Designing a nanobody against a CHY-type domain-containing protein

The surface this nanobody covers on its target, a CHY-type domain-containing protein, is mostly loop. A stretch near the N-terminus mixes hydrophobic and charged side chains and offers exposed backbone for hydrogen bonding, and a cysteine-containing loop lies beside it.

Target sequence: MTDQSDGDGRGDTTDDHALDVPLRGVEVDPETRCRHYRTDRDVVAIALPCCETFYPCIECHEVLADHETSRWPQARFDERAVLCGRCGARLSITAYLDCDHRCPECDGAFNPGCQHHWDRYFAVE

Starting nanobody: QVQLQESGGGLVQAGGSLRLSCAASGRTSGIAGMAWFRQTPGKEREFVAAIWFDDDRTLYADSVKGRLTISRGNAKNTVSLQMNVLKPDDTAVYYCAARSLDEDILRFYWGQGTQVTVSS

The predicted pose of the binder on its target:
């Protein structure tokens, strides 16, 4: 057994340089676009409450996950389930719904057409 | 596990030019692209330009089109930002960023930033 047990300080990387995000999708790019949505503004990925992994869209989840989707209840809208693919910010659902389609951390534009699908992700009215 | 080193910042007169560089080191084999952002005090960090390594596709903020150009450097995992016809409004800290996607993990890396100051 080695005395190198101090791999702690090395801390793979809970360090300040990286933000690791579990992300799955079909033909995903590093700003979280997918085969289904590839415009400049398609830079939002969402984690569904049924799993911890972010997906660029519901169809990616339907293709790749082995379970059905579920929606976030309003009581959990403080969860940081929305990822800005441009800057890596993890936004609460409340912050995302209130952001007027712009990232509050980097001011990157989001696709406003995504609001047509919000009821697939979130239990809104 | 990836470190980003910016260089090339400084003071320049309005109308002048600067060239910023950023080099990635460490575990760089999965880097898919690199980008520049900038930030002035009291404002949000703003996207400037990105380049993606698989097809050299570039993307620019509207405010910098035609004046700033991102390109790959000669060294592996290096990018440059050529900045022409600089204006006082271009004064900011410029941050290099890199992205990797490997085994269903998307990683974001940021540099420490380099100051660009454009005087009138």
């Amino acid at each position: 057994m080695t005395d190198q047990s101090d791999g702690d300080g090395r801390g793979d990387t809970t360090d300040d340089h990286a933000l690791d995000v579990p992300l799955r999708g079909v033909e995903v790019d590093p700003e979280t676009r997918c085969r289904h949505y590839r415009t400049d503004r398609d830079v939002v990925a969402i984690a569904l409450p049924c799993c911890e992994t972010f997906y660029p869209c519901i169809e990616c989840h339907e293709v790749l996950a082995d379970h059905e989707t579920s929606r976030w209840p309003q009581a959990r809208f403080d969860e940081r389930a929305v990822l800005c693919g441009r800057c890596g910010a993890r936004l609460s659902i409340t912050a995302y719904l209130d952001c007027d389609h712009r990232c509050p951390e980097c001011d990157g534009a989001f696709n406003p057409g995504c609001q047509h699908h919000w009821d697939r992700y979130f239990a809104v009215e | 596990q990836v470190q980003l080193q910016e260089s090339g910042g400084g003071l320049v007169q309005a109308g002048g030019s600067l060239r910023l560089s950023c080099a990635a080191s460490g575990r760089t084999s999965g880097i898919a692209g690199m980008a520049w952002f900038r930030q002035t005090p009291g404002k949000e960090r703003e996207f400037v330009a990105a380049i993606w390594f698989d097809d050299d596709r570039t993307l620019y903020a509207d405010s910098v089109k035609g004046r700033l150009t991102i390109s790959r450097g000669n060294a592996k995992n290096t990018v440059s930002l050529q900045m022409n016809v600089l204006k006082p409004d271009d004064t900011a800290v410029y941050y290099c960023a890199a992205r990797s996607l490997d085994e269903d993990i998307l990683r974001f890396y940021w540099g420490q930033g380099t100051q660009v100051t454009v005087s009138s």

All structures and outcomes here are computed rather than measured, with each effect judged by comparing predicted interfaces. Numbering is sequential along each chain and follows no antibody scheme. Each trial mutates the current lead, meaning the best design so far.

Trial 1 makes Ile105→Asp in the binder's CDR3, where the isoleucine rests against target Asp20 and Pro22. The binder is predicted to show a large loss in affinity relative to the starting design, so Ile105 stays. The variant has no reliable placement on the target. A likely reason is that it gives up hydrophobic contact while putting a negative charge beside Asp20.

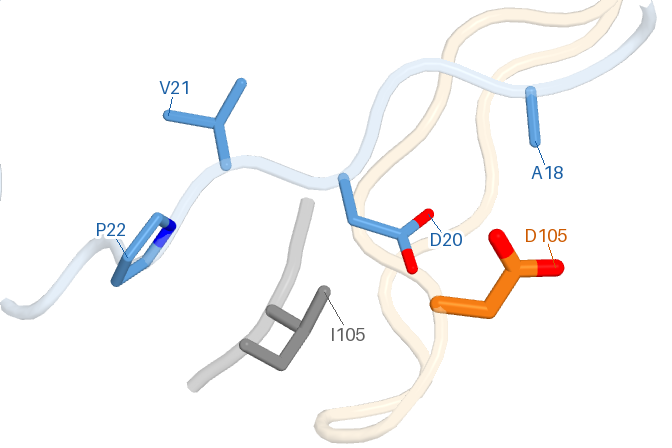
Ile105→Asp laid onto the earlier pose near target Asp20 and Pro22, with the old side chain gray, the new one orange and target residues blue. Only one of the repeated predictions is pictured each time, with dashes for its possible hydrogen bonds; the discussion ignores those that don't recur across predictions.

Trial 2 tries Arg99→Leu, replacing a CDR3 arginine that hydrogen-bonds to the backbone of target Pro30 and Gly85. In the modelled complex this is a strongly affinity-reducing change, and it is dropped. No dependable binding geometry emerges, plausibly because a leucine side chain cannot donate hydrogen bonds to backbone carbonyls.

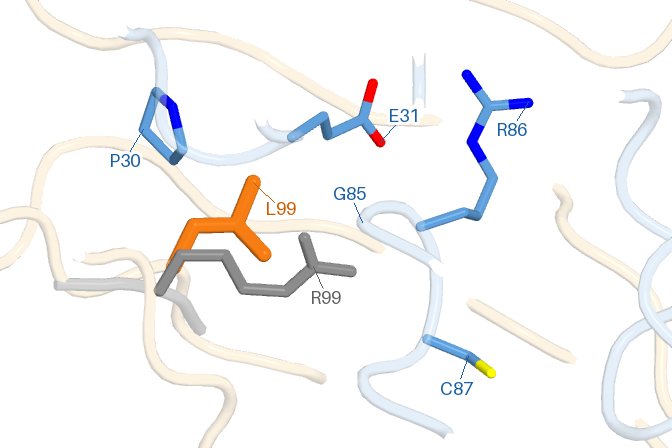
Arg99→Leu laid onto the earlier pose, near target Pro30, Gly85 and Arg86.

Trial 3 moves to CDR2 with Trp52→Arg, where the tryptophan lies against target Glu31. Predicted binding is better than that of the current lead, and the mutation is carried forward. Arg52 contacts target Asp29 and Pro30 and forms a salt bridge with Asp29, which may outweigh its closeness to the target's positive Arg33 and Arg38. The binder's framework joins in too: Phe37 meets target Cys87 and Cys106, and Phe47 pairs backbones with Cys106. Binder Arg99 loses its hydrogen bond to Pro30.

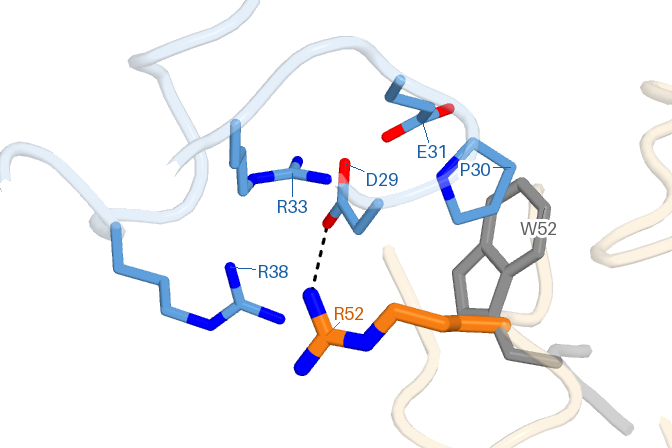
Trp52→Arg with target Asp29, Pro30, Glu31, Arg33 and Arg38.

Trial 4 is Asp104→Asn in CDR3. The aspartate makes a backbone hydrogen bond with target Leu23 and lies against Arg24, forming a salt bridge. The Asn form is predicted to perform on a par with the current lead, which keeps Asp104. The backbone bond and the packing survive, while the salt bridge goes, as does a contact between binder Trp110 and target His17. The charge pair therefore seems to contribute little.

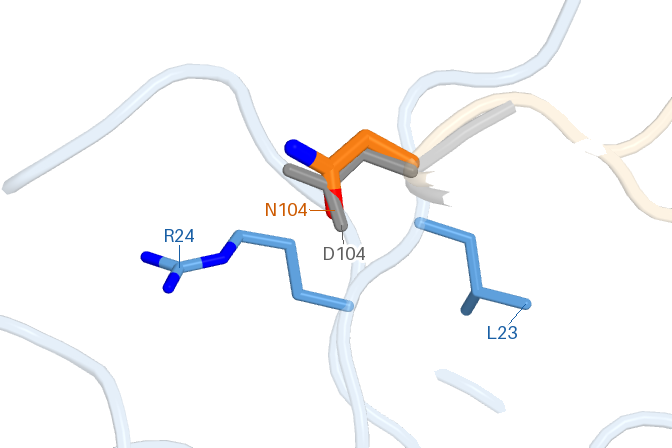
Asp104→Asn beside target Leu23 and Arg24.

Trial 5 makes Arg107→Tyr, at a CDR3 position that touches target Asp20 and forms a salt bridge with it. The modelled complex suggests much tighter binding, and this variant becomes the current lead, with Arg52 retained. Tyr107 lies against target Leu19 and Pro22, and the nanobody shifts. Binder Phe37 moves from target Cys87 and Cys106 to Gly88 and Ala89, binder Glu44 gains a salt bridge with target Arg80, and binder Phe47 leaves target Arg86.

An aromatic ring covering leucine and proline is plausibly worth more than a charge pair that competes with water, though the repositioning may supply part of the gain. Several binder residues have different partners in this new pose.

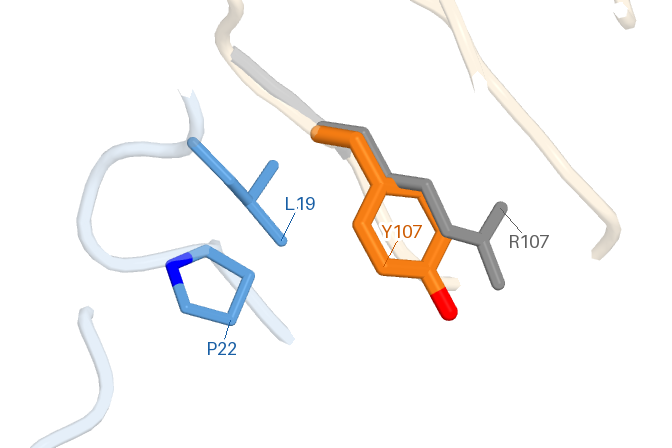
Arg107→Tyr with target Leu19 and Pro22, the old binder laid onto the new pose.

Trial 6 tests Leu106→Thr in CDR3. The leucine now pairs its backbone with target Leu23 and nestles against Leu23 and Pro30. Predicted affinity stands far below that of the current lead, so Leu106 stays. The variant cannot be placed with confidence. Threonine is shorter and partly polar, so it probably covers this hydrophobic spot poorly.

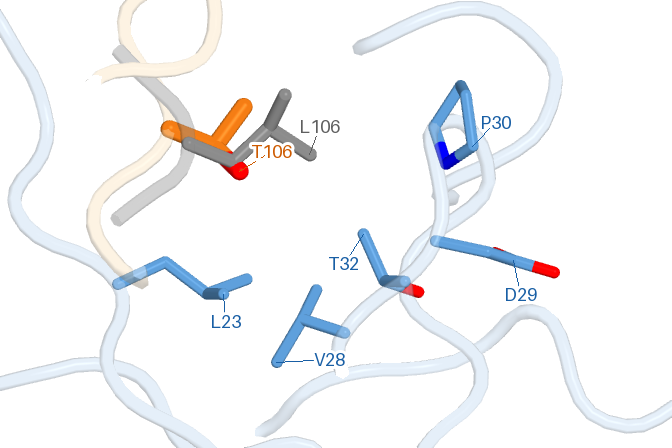
Leu106→Thr among target Leu23, Val28, Pro30 and Thr32.

Trial 7 is Arg99→Ala. In the current lead, this arginine hydrogen-bonds to the backbone of target Pro30, Gly85 and Arg86. The binder is expected to lose a great deal of affinity, and the mutation is discarded. There is no trustworthy complex to inspect, but a methyl group could hardly link the two target loops as the long arginine does.

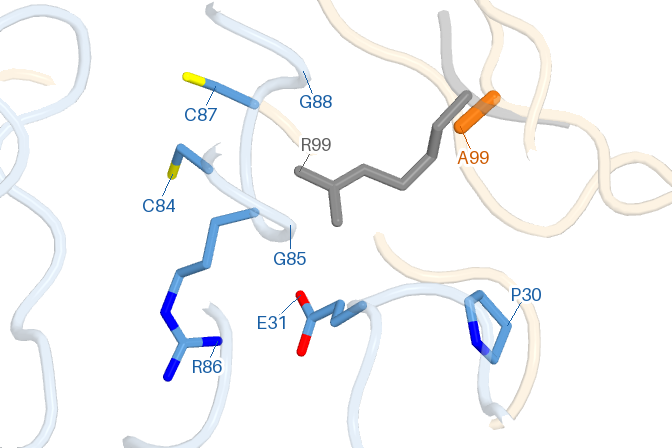
Arg99→Ala with target Pro30, Glu31 and the stretch from Cys84 to Gly88.

Trial 8 tries Ile105→Pro, with the isoleucine now leaning on target Arg24. This is computed to be a severely affinity-reducing change, and the lead is unchanged. No clear binding mode appears. Proline restricts the backbone, and the neighboring binder residues 104 and 106 both pair with target backbone, so it may distort a stretch that has to line up closely.

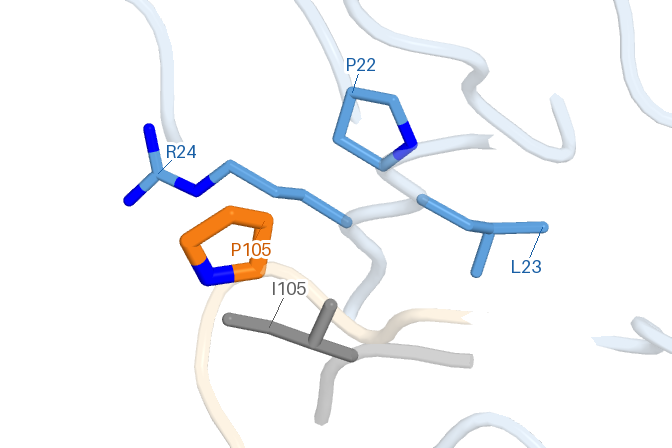
Ile105→Pro next to target Pro22, Leu23 and Arg24.

Trial 9 makes Arg99→Tyr, putting an aromatic ring in place of the side chain that bonds to the backbone of target Pro30, Gly85 and Arg86. Modelled binding is far worse than that of the current lead, so Arg99 remains. The nanobody sits differently, with Tyr99 touching Pro30 but making none of those hydrogen bonds. Taken with leucine and alanine, this suggests that the site needs arginine's reach and hydrogen-bond donors, which neither bulk nor a hydroxyl replaces.

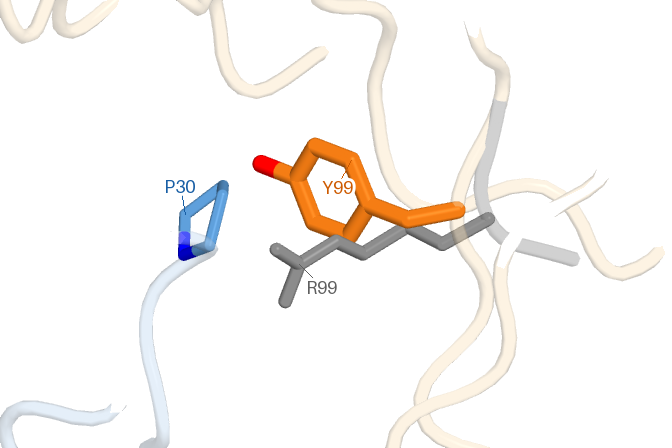
Arg99→Tyr with target Pro30, the old binder laid onto the new pose.

Trial 10 turns to CDR1 with Ala32→Phe, where the alanine touches target Pro30. The Phe form is predicted to perform worse than the current lead and is not kept. Phe32 still touches Pro30, but binder Leu106 loses its own contact there, and binder Asp104 trades packing against target Gly25 and Val26 for Glu27. The ring gains no new partner and may nudge CDR3 out of place.

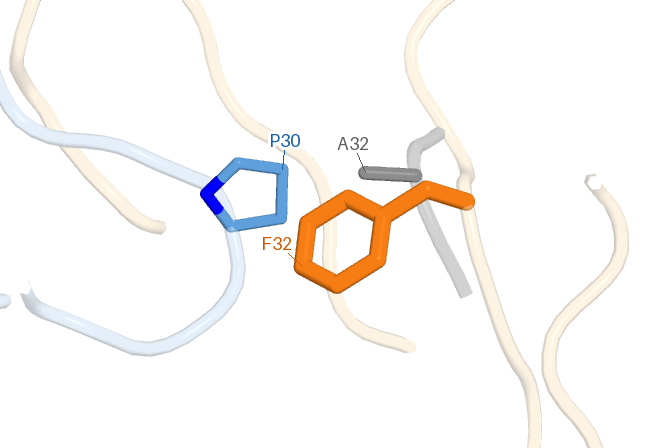
Ala32→Phe beside target Pro30.

Trial 11 is Leu106→Phe, enlarging the side chain that sits against target Leu23 and Pro30. The modelling suggests much looser binding than the current lead's, and leucine is retained. The variant finds no convincing position on the target. Hydrophobicity alone appears insufficient here, perhaps because a broad, rigid ring does not fit the space.

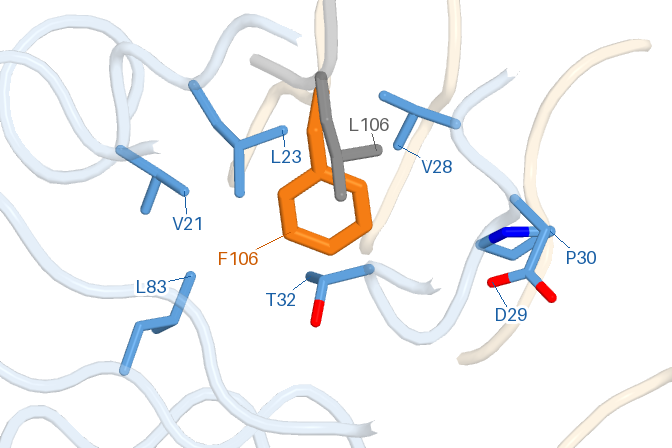
Leu106→Phe among target Val21, Leu23, Val28, Pro30 and Leu83.

Trial 12 tests Leu106→Ile, changing the branching of that same side chain against target Leu23 and Pro30. Computed affinity stands about level with that of the current lead, which keeps leucine. Ile106 preserves both contacts and the backbone bond to Leu23, and also reaches target Val28 and Thr32. Binder Asp104 shifts its packing to target Glu27 and Val28, while binder Phe108 loses its backbone bond with target Asp20. Since isoleucine branches as threonine does, threonine's trouble is more likely polarity or size.

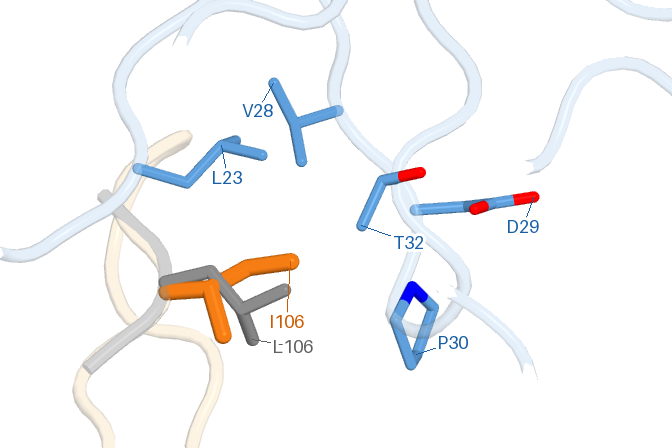
Leu106→Ile among target Leu23, Val28, Pro30 and Thr32.

Trial 13 makes Arg57→Gln at a CDR2 position with no persistent target contact in the current lead. The binder is predicted to show roughly unchanged affinity, so the mutation is not adopted. Gln57 finds no lasting partner either, and binder Arg52 comes near the like-charged target Arg86. The charge at position 57 seems dispensable in this design.

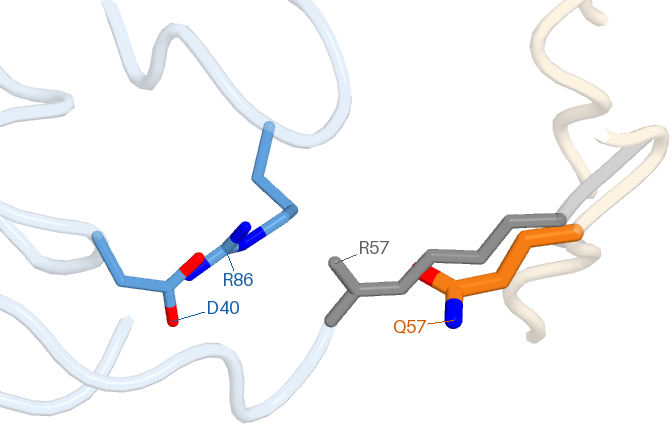
Arg57→Gln with target Asp40 and Arg86.

Trial 14 tries Arg57→Val, giving that unengaged position a small hydrophobic side chain. In the modelled complex this is an essentially affinity-neutral change, and Arg57 stays. Valine also makes no regular contact, and binder Arg52 again approaches target Arg86. Similar results for charged, polar and hydrophobic residues suggest a position outside the working interface.

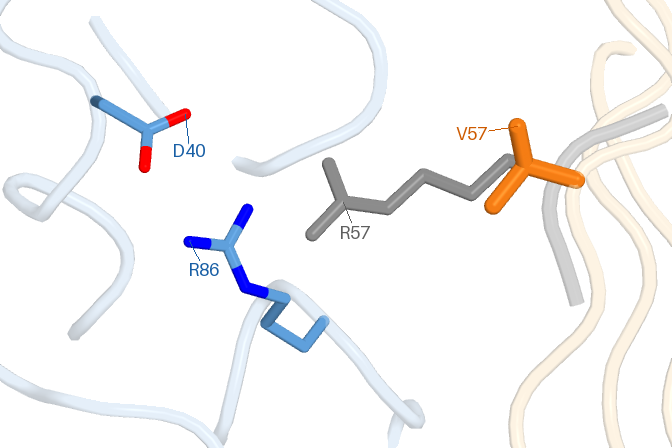
Arg57→Val with target Asp40 and Arg86.

Trial 15 is Phe108→Leu in CDR3. The phenylalanine pairs its backbone with target Asp20 and presses against Pro22 and Leu83. Predicted binding is far worse than that of the current lead, so Phe108 is kept. The variant's placement is too uncertain to read contacts from. Leucine may lack the reach and flat surface needed to span two separate segments of the target.

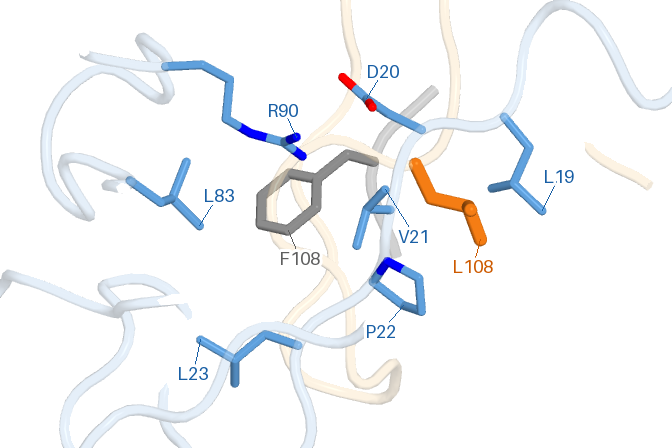
Phe108→Leu laid onto the earlier pose, near target Asp20, Pro22 and Leu83.

Trial 16 tests Ile105→Tyr at the position resting on target Arg24. The Tyr form is expected to perform about as well as the current lead, which stays as it is. Tyr105 keeps the contact and adds a hydrogen bond to Arg24, and binder Arg99 gains packing against target Pro30. However, binder Leu101 leaves target Asp29, and binder Asp104 loses its contact with Val26 and its bond to the Val28 backbone. The gains and losses may simply cancel.

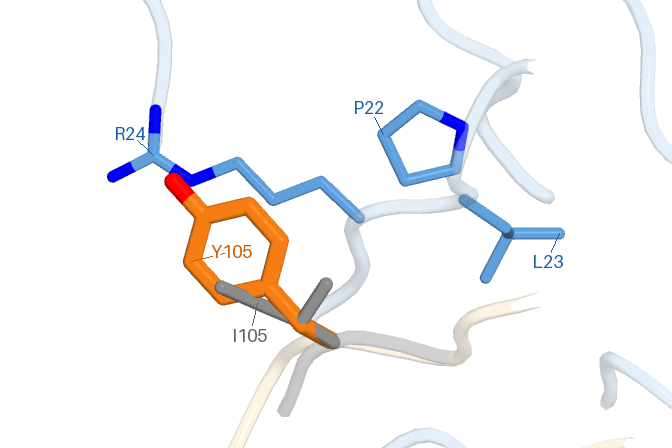
Ile105→Tyr next to target Pro22, Leu23 and Arg24.

Trial 17 makes Arg52→His, replacing an arginine that now forms a salt bridge with target Glu31. The modelled complex suggests little change in binding, and the lead keeps Arg52. His52 lies against Glu31 and hydrogen-bonds to the backbone of target Arg86, while binder Arg57 takes over the salt bridge with Glu31. That handover may explain the tolerance, so position 57 could matter more when position 52 changes.

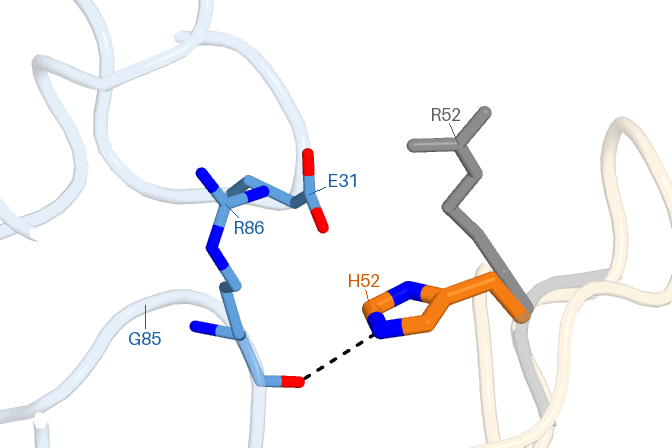
Arg52→His with target Glu31, Gly85 and Arg86.

Trial 18 tries Ala32→Asp at the CDR1 contact with target Pro30. Predicted affinity stands far below that of the current lead, and alanine remains. No credible arrangement of the complex emerges. A carboxylate is probably costly to bury against proline, especially with the target's acidic Asp29 and Glu31 on either side.

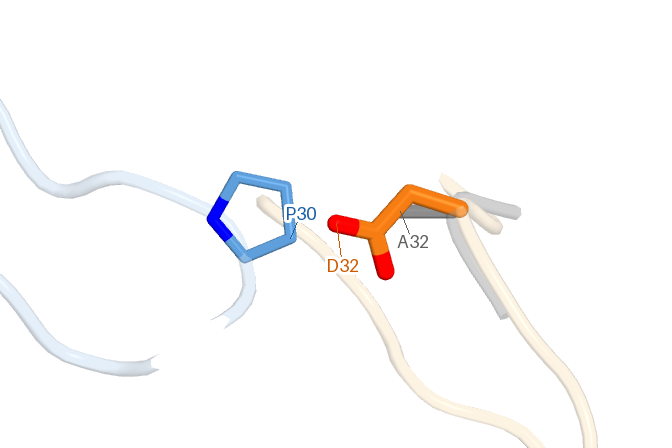
Ala32→Asp laid onto the earlier pose, beside target Pro30.

The best design overall is the one from trial 5, carrying Trp52→Arg and Arg107→Tyr. It is predicted to bind far better than the starting nanobody, and its interface is modelled with confidence.

Final nanobody: QVQLQESGGGLVQAGGSLRLSCAASGRTSGIAGMAWFRQTPGKEREFVAAIRFDDDRTLYADSVKGRLTISRGNAKNTVSLQMNVLKPDDTAVYYCAARSLDEDILYFYWGQGTQVTVSS

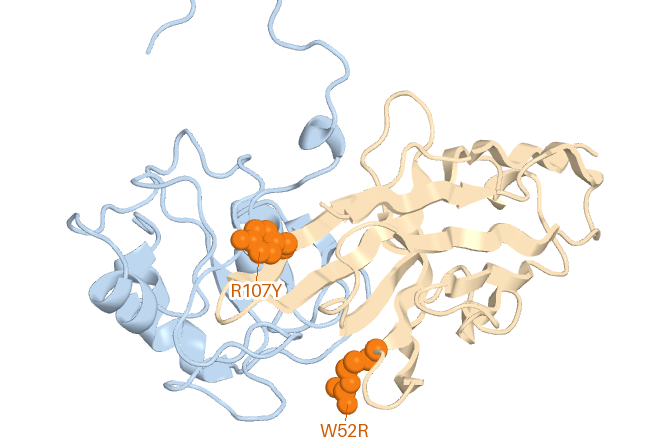
The whole final complex, with the target pale blue, the binder pale orange and the changed side chains, Arg52 and Tyr107, as orange spheres.

For this target, the predictions favor a binder whose CDR3 runs along the target backbone, with Asp104, Leu106, Phe108 and the adjoining Trp110 hydrogen-bonding to target Gly25, Leu23, Asp20 and Ala18, respectively. Position 106 wants a medium aliphatic side chain, leucine or isoleucine. Position 107 prefers tyrosine to arginine, covering target Leu19 and Pro22, and position 108 prefers phenylalanine against Pro22 and Leu83. Binder Arg99 links two target loops through their backbones, and none of the replacements tried comes close.

Around that core, the predictions favor a small, uncharged residue at binder position 32 and arginine or histidine at 52, near target Glu31. Framework Phe37, Glu44 and Phe47 add contacts, though no trial tests them. There is room to vary position 57, to use tyrosine at 105 and, at least in the earlier pose, to use asparagine at 104. The things to avoid are aspartate or a bulky ring at 32, proline at 105 (and aspartate, judging from the starting pose), a small polar or aromatic residue at 106, trimming 108 to leucine, and giving up Arg99.